# Design review: a minibinder for a Naumovozyma glutaredoxin-like protein

The target is a glutaredoxin-like protein from the yeast Naumovozyma, possibly just one domain of it.

Target sequence: MIRNLQSISSKVSIRPFSRASILYKISDIRLTLYSKPNCGLCEEAKEIIQEDILSQEKFKRYKVKLKIVNIDDLKNKKWWIKYCFDVPVLHIENESKKGQLERVFHKMDEKEILDKIEKMR

The site centers on a short helix with lysines alongside aromatic and aliphatic side chains, and extends to the adjoining loops and a strand. The binder has 92 residues.

Starting design: NKKKLIRLMIKVIEDILKNLDTSEDLEALFDEASDVFRKASENGGAQASFKELSEDERDILAKFADGKVDKKDRKELKKVLKKILKLLEKEL

All structures here are modelled, and each effect on binding comes from computation rather than experiment.

At the outset, binder helix 2 meets the target's Lys77, Trp80, Ile81 and Phe85. Helix 3 rests against Phe85, while helix 4 runs past Lys77, Lys78, Ile81, Lys82 and Phe85 and reaches Arg103. Each round edits the incumbent, the best design so far, and is judged against it. Edits always refer to binder residues.

## Helices 3 and 4 along the target's short helix

Round 1 tries Ala65Ser/Asp66His, and the predicted association is strongly disfavored relative to the incumbent. In helix 4, Ala65 lies against the target's Lys77 and Asp66 forms a salt bridge with its Lys78. The variant cannot be placed reliably. Losing the acid and making a small nonpolar contact polar are both plausible costs, and the starting design stays.

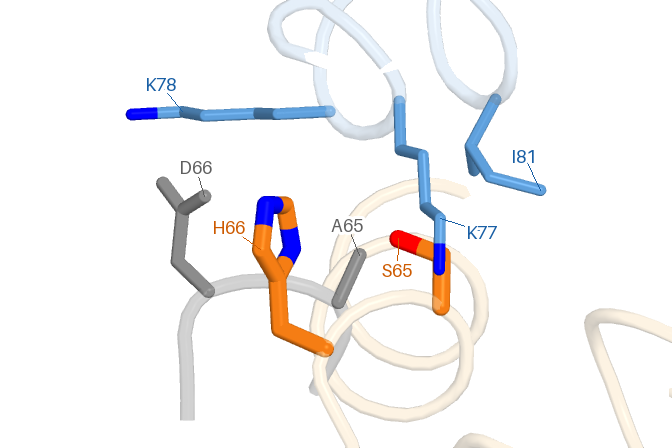
Ala65Ser/Asp66His near target Lys77, Lys78 and Ile81, with old side chains in gray, new ones in orange and target residues in blue. Each close-up shows one of several predicted models, with close polar atoms joined by dashes; the description keeps to bonds found in a majority of the models.

In round 2, Gln47Lys/Glu55Met is predicted to strengthen binding greatly. Position 47, in helix 3, keeps its contact with the target's Phe85. Position 55, in helix 4, trades salt bridges to the target's Lys82 and Arg103 for contact with its Tyr83. Binder Phe50 also reaches target Ile81, Lys51 pairs with target Asp86, and Arg58 settles against target Lys82. A flexible nonpolar chain may suit the tyrosine ring better than an acid, though neither edit is tested alone. Both are carried forward.

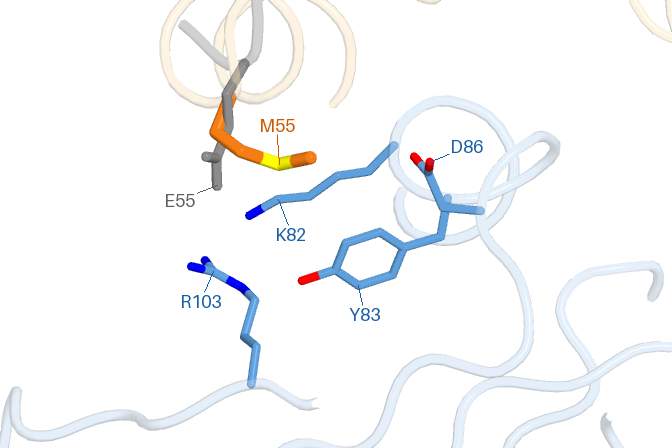
Glu55Met with target Lys82, Tyr83, Asp86 and Arg103.

Round 3 brings Phe50His/Leu61Tyr, which is predicted to perform far worse than the incumbent. Phe50 in helix 3 covers the target's Ile81 and Phe85, and Leu61 in helix 4 also presses on Ile81. No dependable complex emerges, perhaps because both edits put polar groups into this hydrophobic center. Neither is kept.

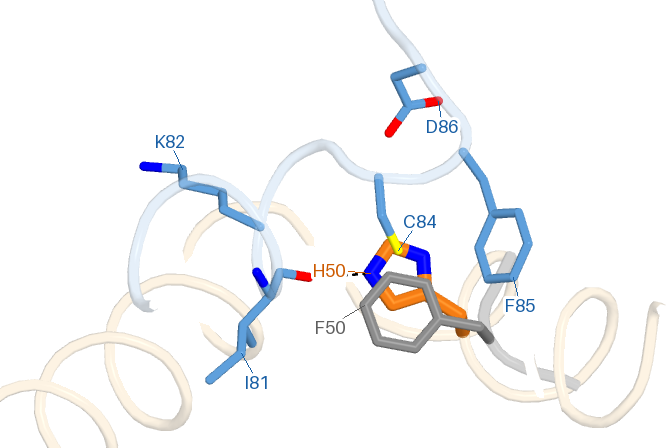
Phe50His with target Ile81, Lys82, Cys84, Phe85 and Asp86.

## The two flanks of target Trp80 and Ile81

Computed for Ser41Glu/Ala62Gln in round 4: tighter binding. In helix 2, Glu41 keeps serine's contacts with the target's Trp80 and Phe85, adds Cys84 and forms a salt bridge with Lys36. In helix 4, Ala62 touched only the target's Lys78. Gln62 hydrogen-bonds to that residue's backbone and to Lys82, and leans on Trp79. Although binder Ala65 loses target Lys77, the longer side chains seem to repay this by reaching new partners. The pair joins the incumbent.

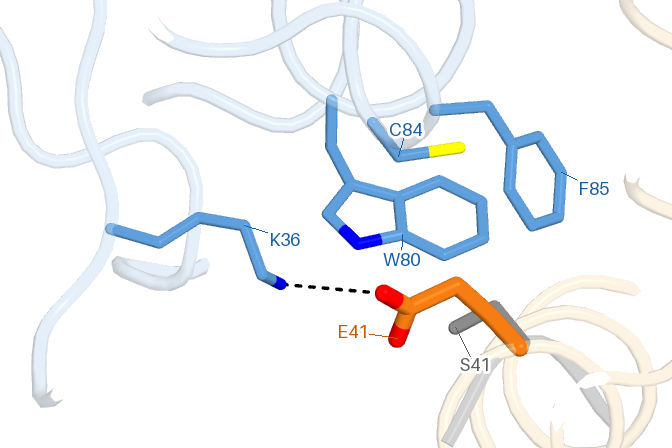
Ser41Glu with target Lys36, Trp80, Cys84 and Phe85.

With Glu27Val/Ala65Gln in round 5, predicted affinity falls sharply. Glu27 in helix 2 forms a salt bridge with the target's Lys77, which valine cannot do, and glutamine needs more room than Ala65 occupies beside the target's Lys78. The model finds no trustworthy arrangement, so either edit could be responsible. The incumbent stands.

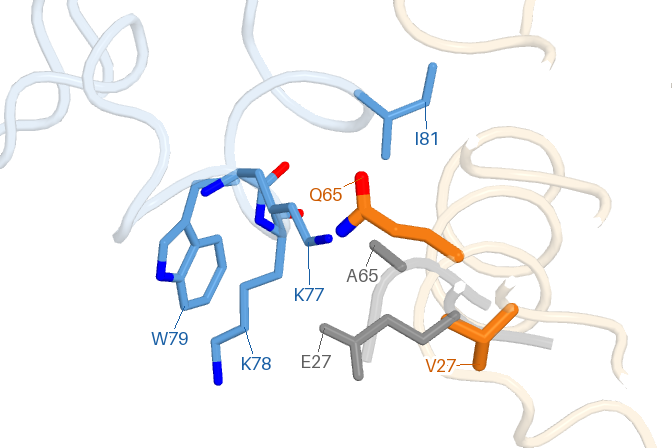
Glu27Val/Ala65Gln with target Lys77, Lys78, Trp79 and Ile81.

For round 6's Phe30Tyr/Phe37Met, both in helix 2, the modelled association is about on par with the incumbent. Tyr30 meets the target's Lys77 and Ile81 as phenylalanine did, Met37 takes over the contact with its Trp80, and binder Ala65 regains target Lys77. Side chains of similar bulk appear to be acceptable here, but the incumbent keeps both phenylalanines.

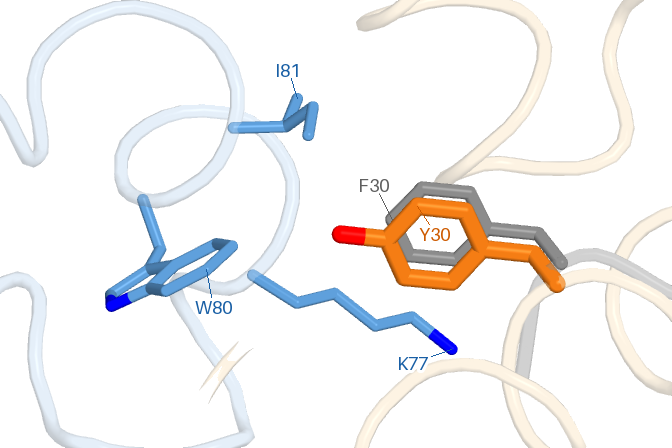
Phe30Tyr with target Lys77, Trp80 and Ile81.

In round 7, Gly45Ala/Arg58Lys is predicted to strengthen binding. Loop position 45 only grazes the target's Phe85, before and after. In helix 4, Lys58 retains arginine's contact with the target's Lys82 and its salt bridge to Asp86, but gives up a hydrogen bond to the Lys82 backbone. Binder Lys51 gains a hydrogen bond to the backbone of target Phe85, and Ala65 touches target Lys77 again. The benefit may come from this readjustment, or from alanine stiffening the loop. Both edits are adopted.

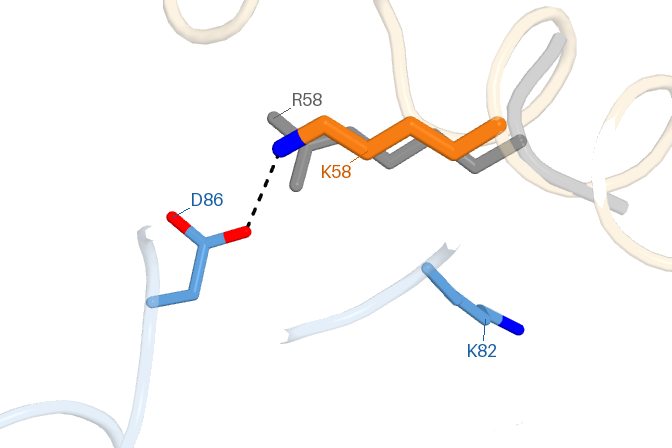
Arg58Lys with target Lys82 and Asp86.

Round 8 tests Lys47Gln/Gln62Ile, which is expected to perform far worse than the incumbent. Gln47 still meets the target's Phe85. Ile62 contacts its Lys78 and Ile81, but lacks glutamine's backbone hydrogen bond and its contact with Trp79. Despite small gains at binder Lys51 and Ala65, helix 2 loosens: Glu27 and Phe30 no longer nestle against target Lys77, and Phe37 leaves target Trp80. A branched side chain at 62 may disturb the fit, though the reversal at 47 could contribute. The pair is dropped.

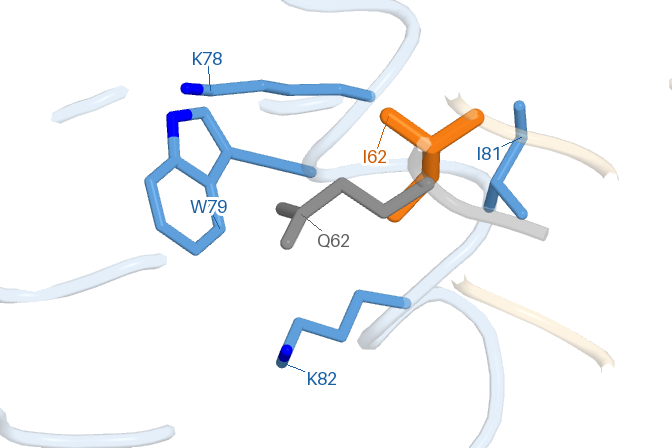
Gln62Ile with target Lys78, Trp79, Ile81 and Lys82.

Computed for Phe50Tyr/Lys58Gln in round 9: much weaker binding, with no credible placement on the target. Tyrosine adds a hydroxyl to the ring that meets the target's Phe85, and glutamine removes the charge that pairs with its Asp86. Disturbing neighboring hydrophobic and ionic contacts together may be too much, and the incumbent is unchanged.

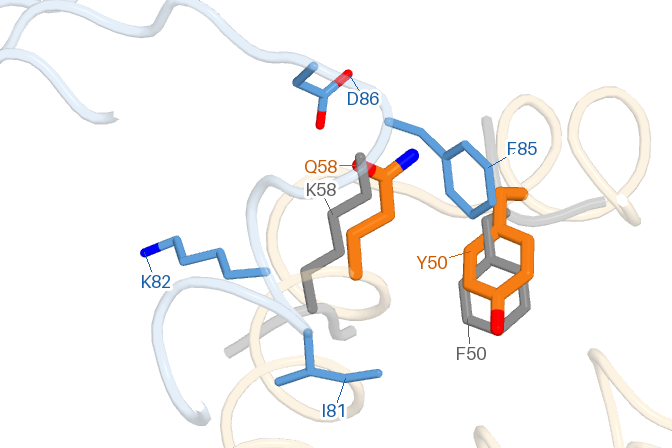
Phe50Tyr/Lys58Gln, laid onto the earlier design's pose, with target Ile81, Lys82, Phe85 and Asp86.

## Around target Lys77, Lys78 and Trp80

The predicted affinity of round 10's Phe37Val/Ala65Lys drops steeply, and its position on the target is uncertain. Valine may be too short to reach the target's Trp80 as phenylalanine and methionine do. Lysine brings bulk and positive charge to the spot where Ala65 fits against the target's Lys77 and Lys78. Neither edit survives.

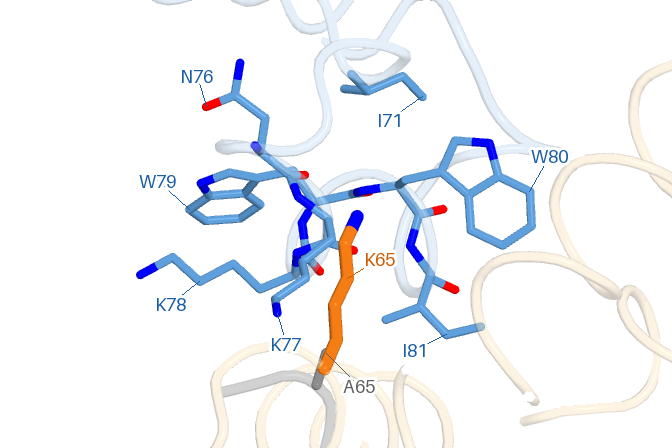
Ala65Lys, laid onto the earlier design's pose, with target Lys77, Lys78, Trp80 and Ile81.

For Asp31Gln/Arg38Trp, both in helix 2, round 11 predicts an association strongly disfavored relative to the incumbent. The salt bridge from position 31 to the target's Lys77 becomes a hydrogen bond. Trp38 keeps arginine's contact with the target's Trp80 and adds Asp72, but binder Glu27 and Ala65 lose their close fit against target Lys77. The extra aromatic surface apparently does not offset a weaker hold on that lysine, and the pair is set aside.

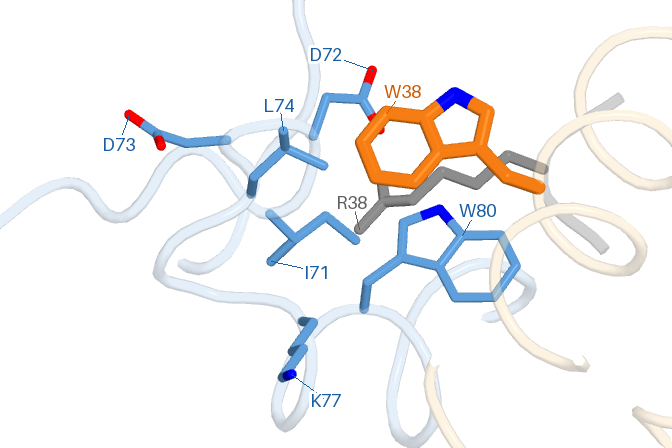
Arg38Trp with target Asp72, Lys77 and Trp80.

In round 12, Lys47Glu/Gln62Ala is predicted to leave binding about unchanged. Glu47 still lies against the target's Phe85. Ala62 touches its Lys78 and Lys82, without the backbone hydrogen bond or the Trp79 contact. Binder Lys51 exchanges its polar bonds to target Phe85 and Asp86 for simple contact with Phe85. The contacts do not explain why these losses cost so little, but the result suggests that neither Lys47 nor Gln62 is essential. The incumbent retains both.

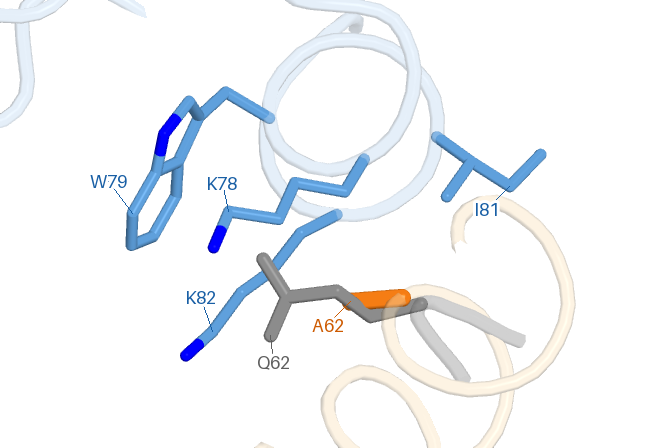
Gln62Ala with target Lys78, Trp79, Ile81 and Lys82.

Round 13's Arg38Glu/Gln62Lys performs far worse than the incumbent in the model. Glu38 remains against the target's Trp80. Lys62 lies along its Lys78, Trp79 and Lys82, but loses the backbone hydrogen bond and places a positive charge close to Lys78. Binder Phe30 and Ala65 both slip off target Lys77. Repulsion is a reasonable suspect, although losing Arg38 may also matter. Both edits are discarded.

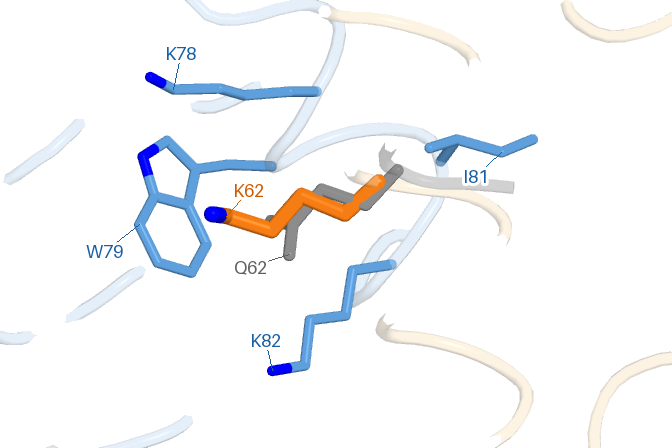
Gln62Lys with target Lys78, Trp79, Ile81 and Lys82.

## Target Ile81, Phe85 and the surrounding rim

Computed for Ala46Val/Leu61Glu in round 14: much weaker binding, without a convincing bound structure. Ala46 sits in a loop and only brushes the target's Phe85, whereas Leu61 rests directly on its Ile81. Putting a carboxylate against that nonpolar side chain seems the likelier problem, though valine could also strain the loop. The incumbent holds.

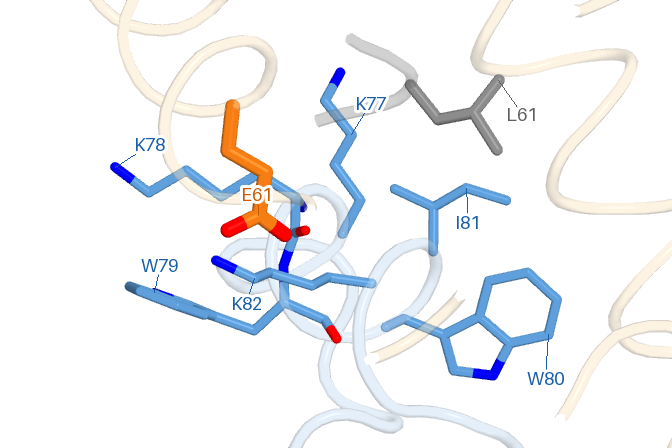
Leu61Glu, laid onto the earlier design's pose, with target Lys78, Trp80, Ile81 and Lys82.

With Glu41Ser/Phe50Tyr in round 15, predicted affinity decreases. Ser41 keeps only the target's Trp80, losing the Lys36 salt bridge and the contacts with Cys84 and Phe85. Tyr50 meets the target's Cys84 and Phe85 and hydrogen-bonds to the backbone of Ile81 and Lys82. Tyrosine can therefore be accommodated in the model, but its new bonds apparently do not make up for what the pair gives away. Glu41 and Phe50 stay.

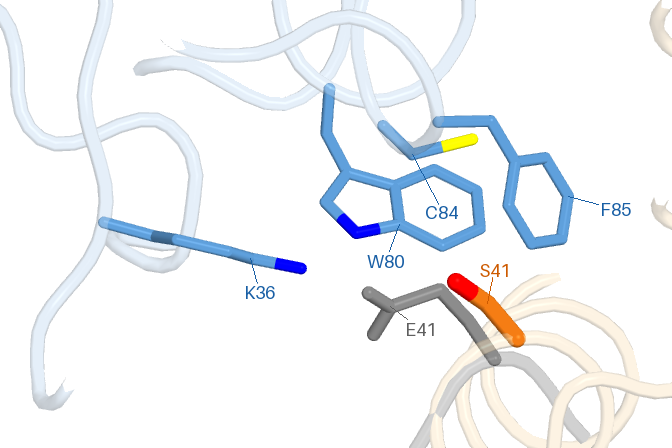
Glu41Ser with target Lys36, Trp80, Cys84 and Phe85.

For Arg38Asn/Lys47His in round 16, the computed association is strongly disfavored relative to the incumbent. The short Asn38 hardly reaches the target's Trp80, while His47 keeps contact with its Phe85. Binder Lys51 loses its salt bridge to target Asp86, and Ala65 parts from target Lys77. All three replacements of Arg38 accompany large predicted losses, which hints that its length and charge both help, though none is isolated. The pair is rejected.

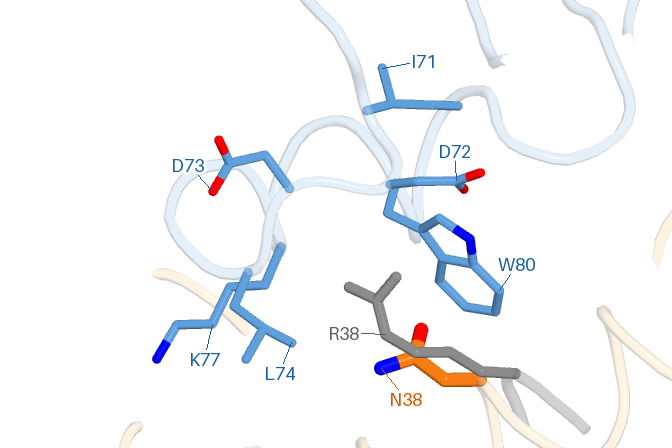
Arg38Asn with target Asp72, Lys77 and Trp80.

In round 17, Phe30Tyr/Ala65Tyr is predicted to weaken binding greatly. Tyr65 contacts the target's Lys77 and Ile81, the very residues Phe30 had covered, and no longer meets Lys78. Tyr30 has no stable partner, and binder Glu27 fits less closely against target Lys77. Since Phe30Tyr was tolerated in round 6, the large ring at 65 probably displaces it. The incumbent remains.

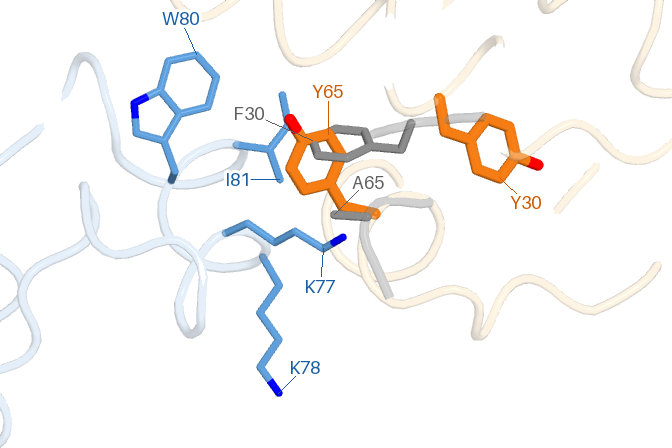
Phe30Tyr/Ala65Tyr with target Lys77, Lys78, Trp80 and Ile81.

Round 18 tries Lys58Ala/Ala65Pro, which is predicted to perform far worse than the incumbent. The binder moves to a different position, with Ala58 against the target's Leu23 and Tyr24 and Pro65 skimming its Ser13 and Ile14. Alanine cannot pair with the target's Asp86, and proline is likely to distort helix 4, so either could undermine the original fit. Neither is kept.

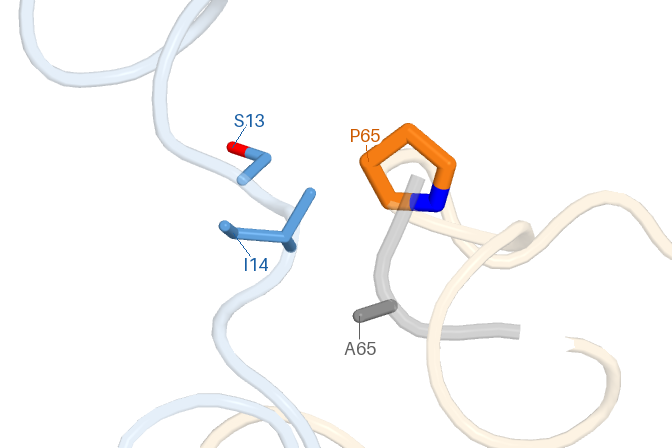
Ala65Pro near target Ser13 and Ile14, with the old binder laid onto the new pose.

## The interface as a whole

The best design is the one from round 7, carrying Ser41Glu/Gly45Ala/Gln47Lys/Glu55Met/Arg58Lys/Ala62Gln. It is predicted to bind far better than the starting design, and its interface is modelled with confidence.

Final design: NKKKLIRLMIKVIEDILKNLDTSEDLEALFDEASDVFRKAEENGAAKASFKELSMDEKDILQKFADGKVDKKDRKELKKVLKKILKLLEKEL

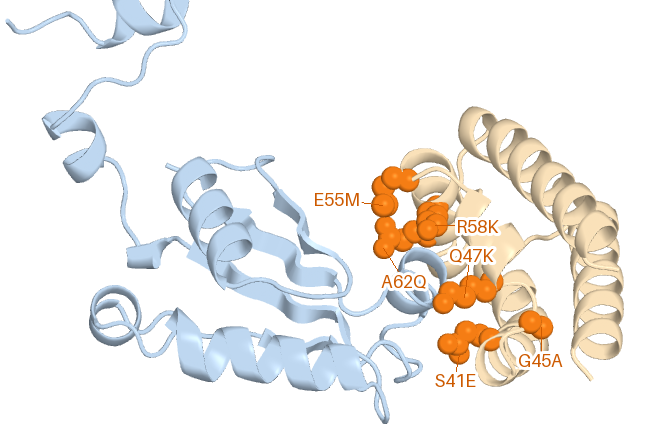
The final complex, with the target in pale blue, the binder in pale orange and side chains that differ from the start as orange spheres.

Because the edits come in pairs, preferences at single positions are inferences. The predictions favor a hydrophobic center, with binder Phe30 and Leu61 on target Ile81, Phe37 on target Trp80 and Phe50 on target Phe85. Tyrosine at 30 with methionine at 37 is tolerated. Met55 extends this nonpolar surface to the target's Tyr83, Arg103 and Phe105, and the long Arg38 adds cover for its Trp80.

Around that center, the predictions favor complementary charges. Binder Glu27 and Asp31 pair with target Lys77, Asp66 with Lys78, Asp59 with Lys82 and Glu41 with Lys36, while binder Lys51 and Lys58 meet target Asp86. Position 47 accepts lysine or glutamate against target Phe85, and position 62 accepts glutamine or alanine beside target Lys78.

The predictions argue against polar or charged groups at 50 and 61, short side chains at 37 and 38, and isoleucine or lysine at 62. They also discourage removing the charge at 58 or the acids facing the target's Lys77 and Lys78. Position 65 is best left as alanine, since every variant that replaces it, even with serine, is predicted to bind far more weakly.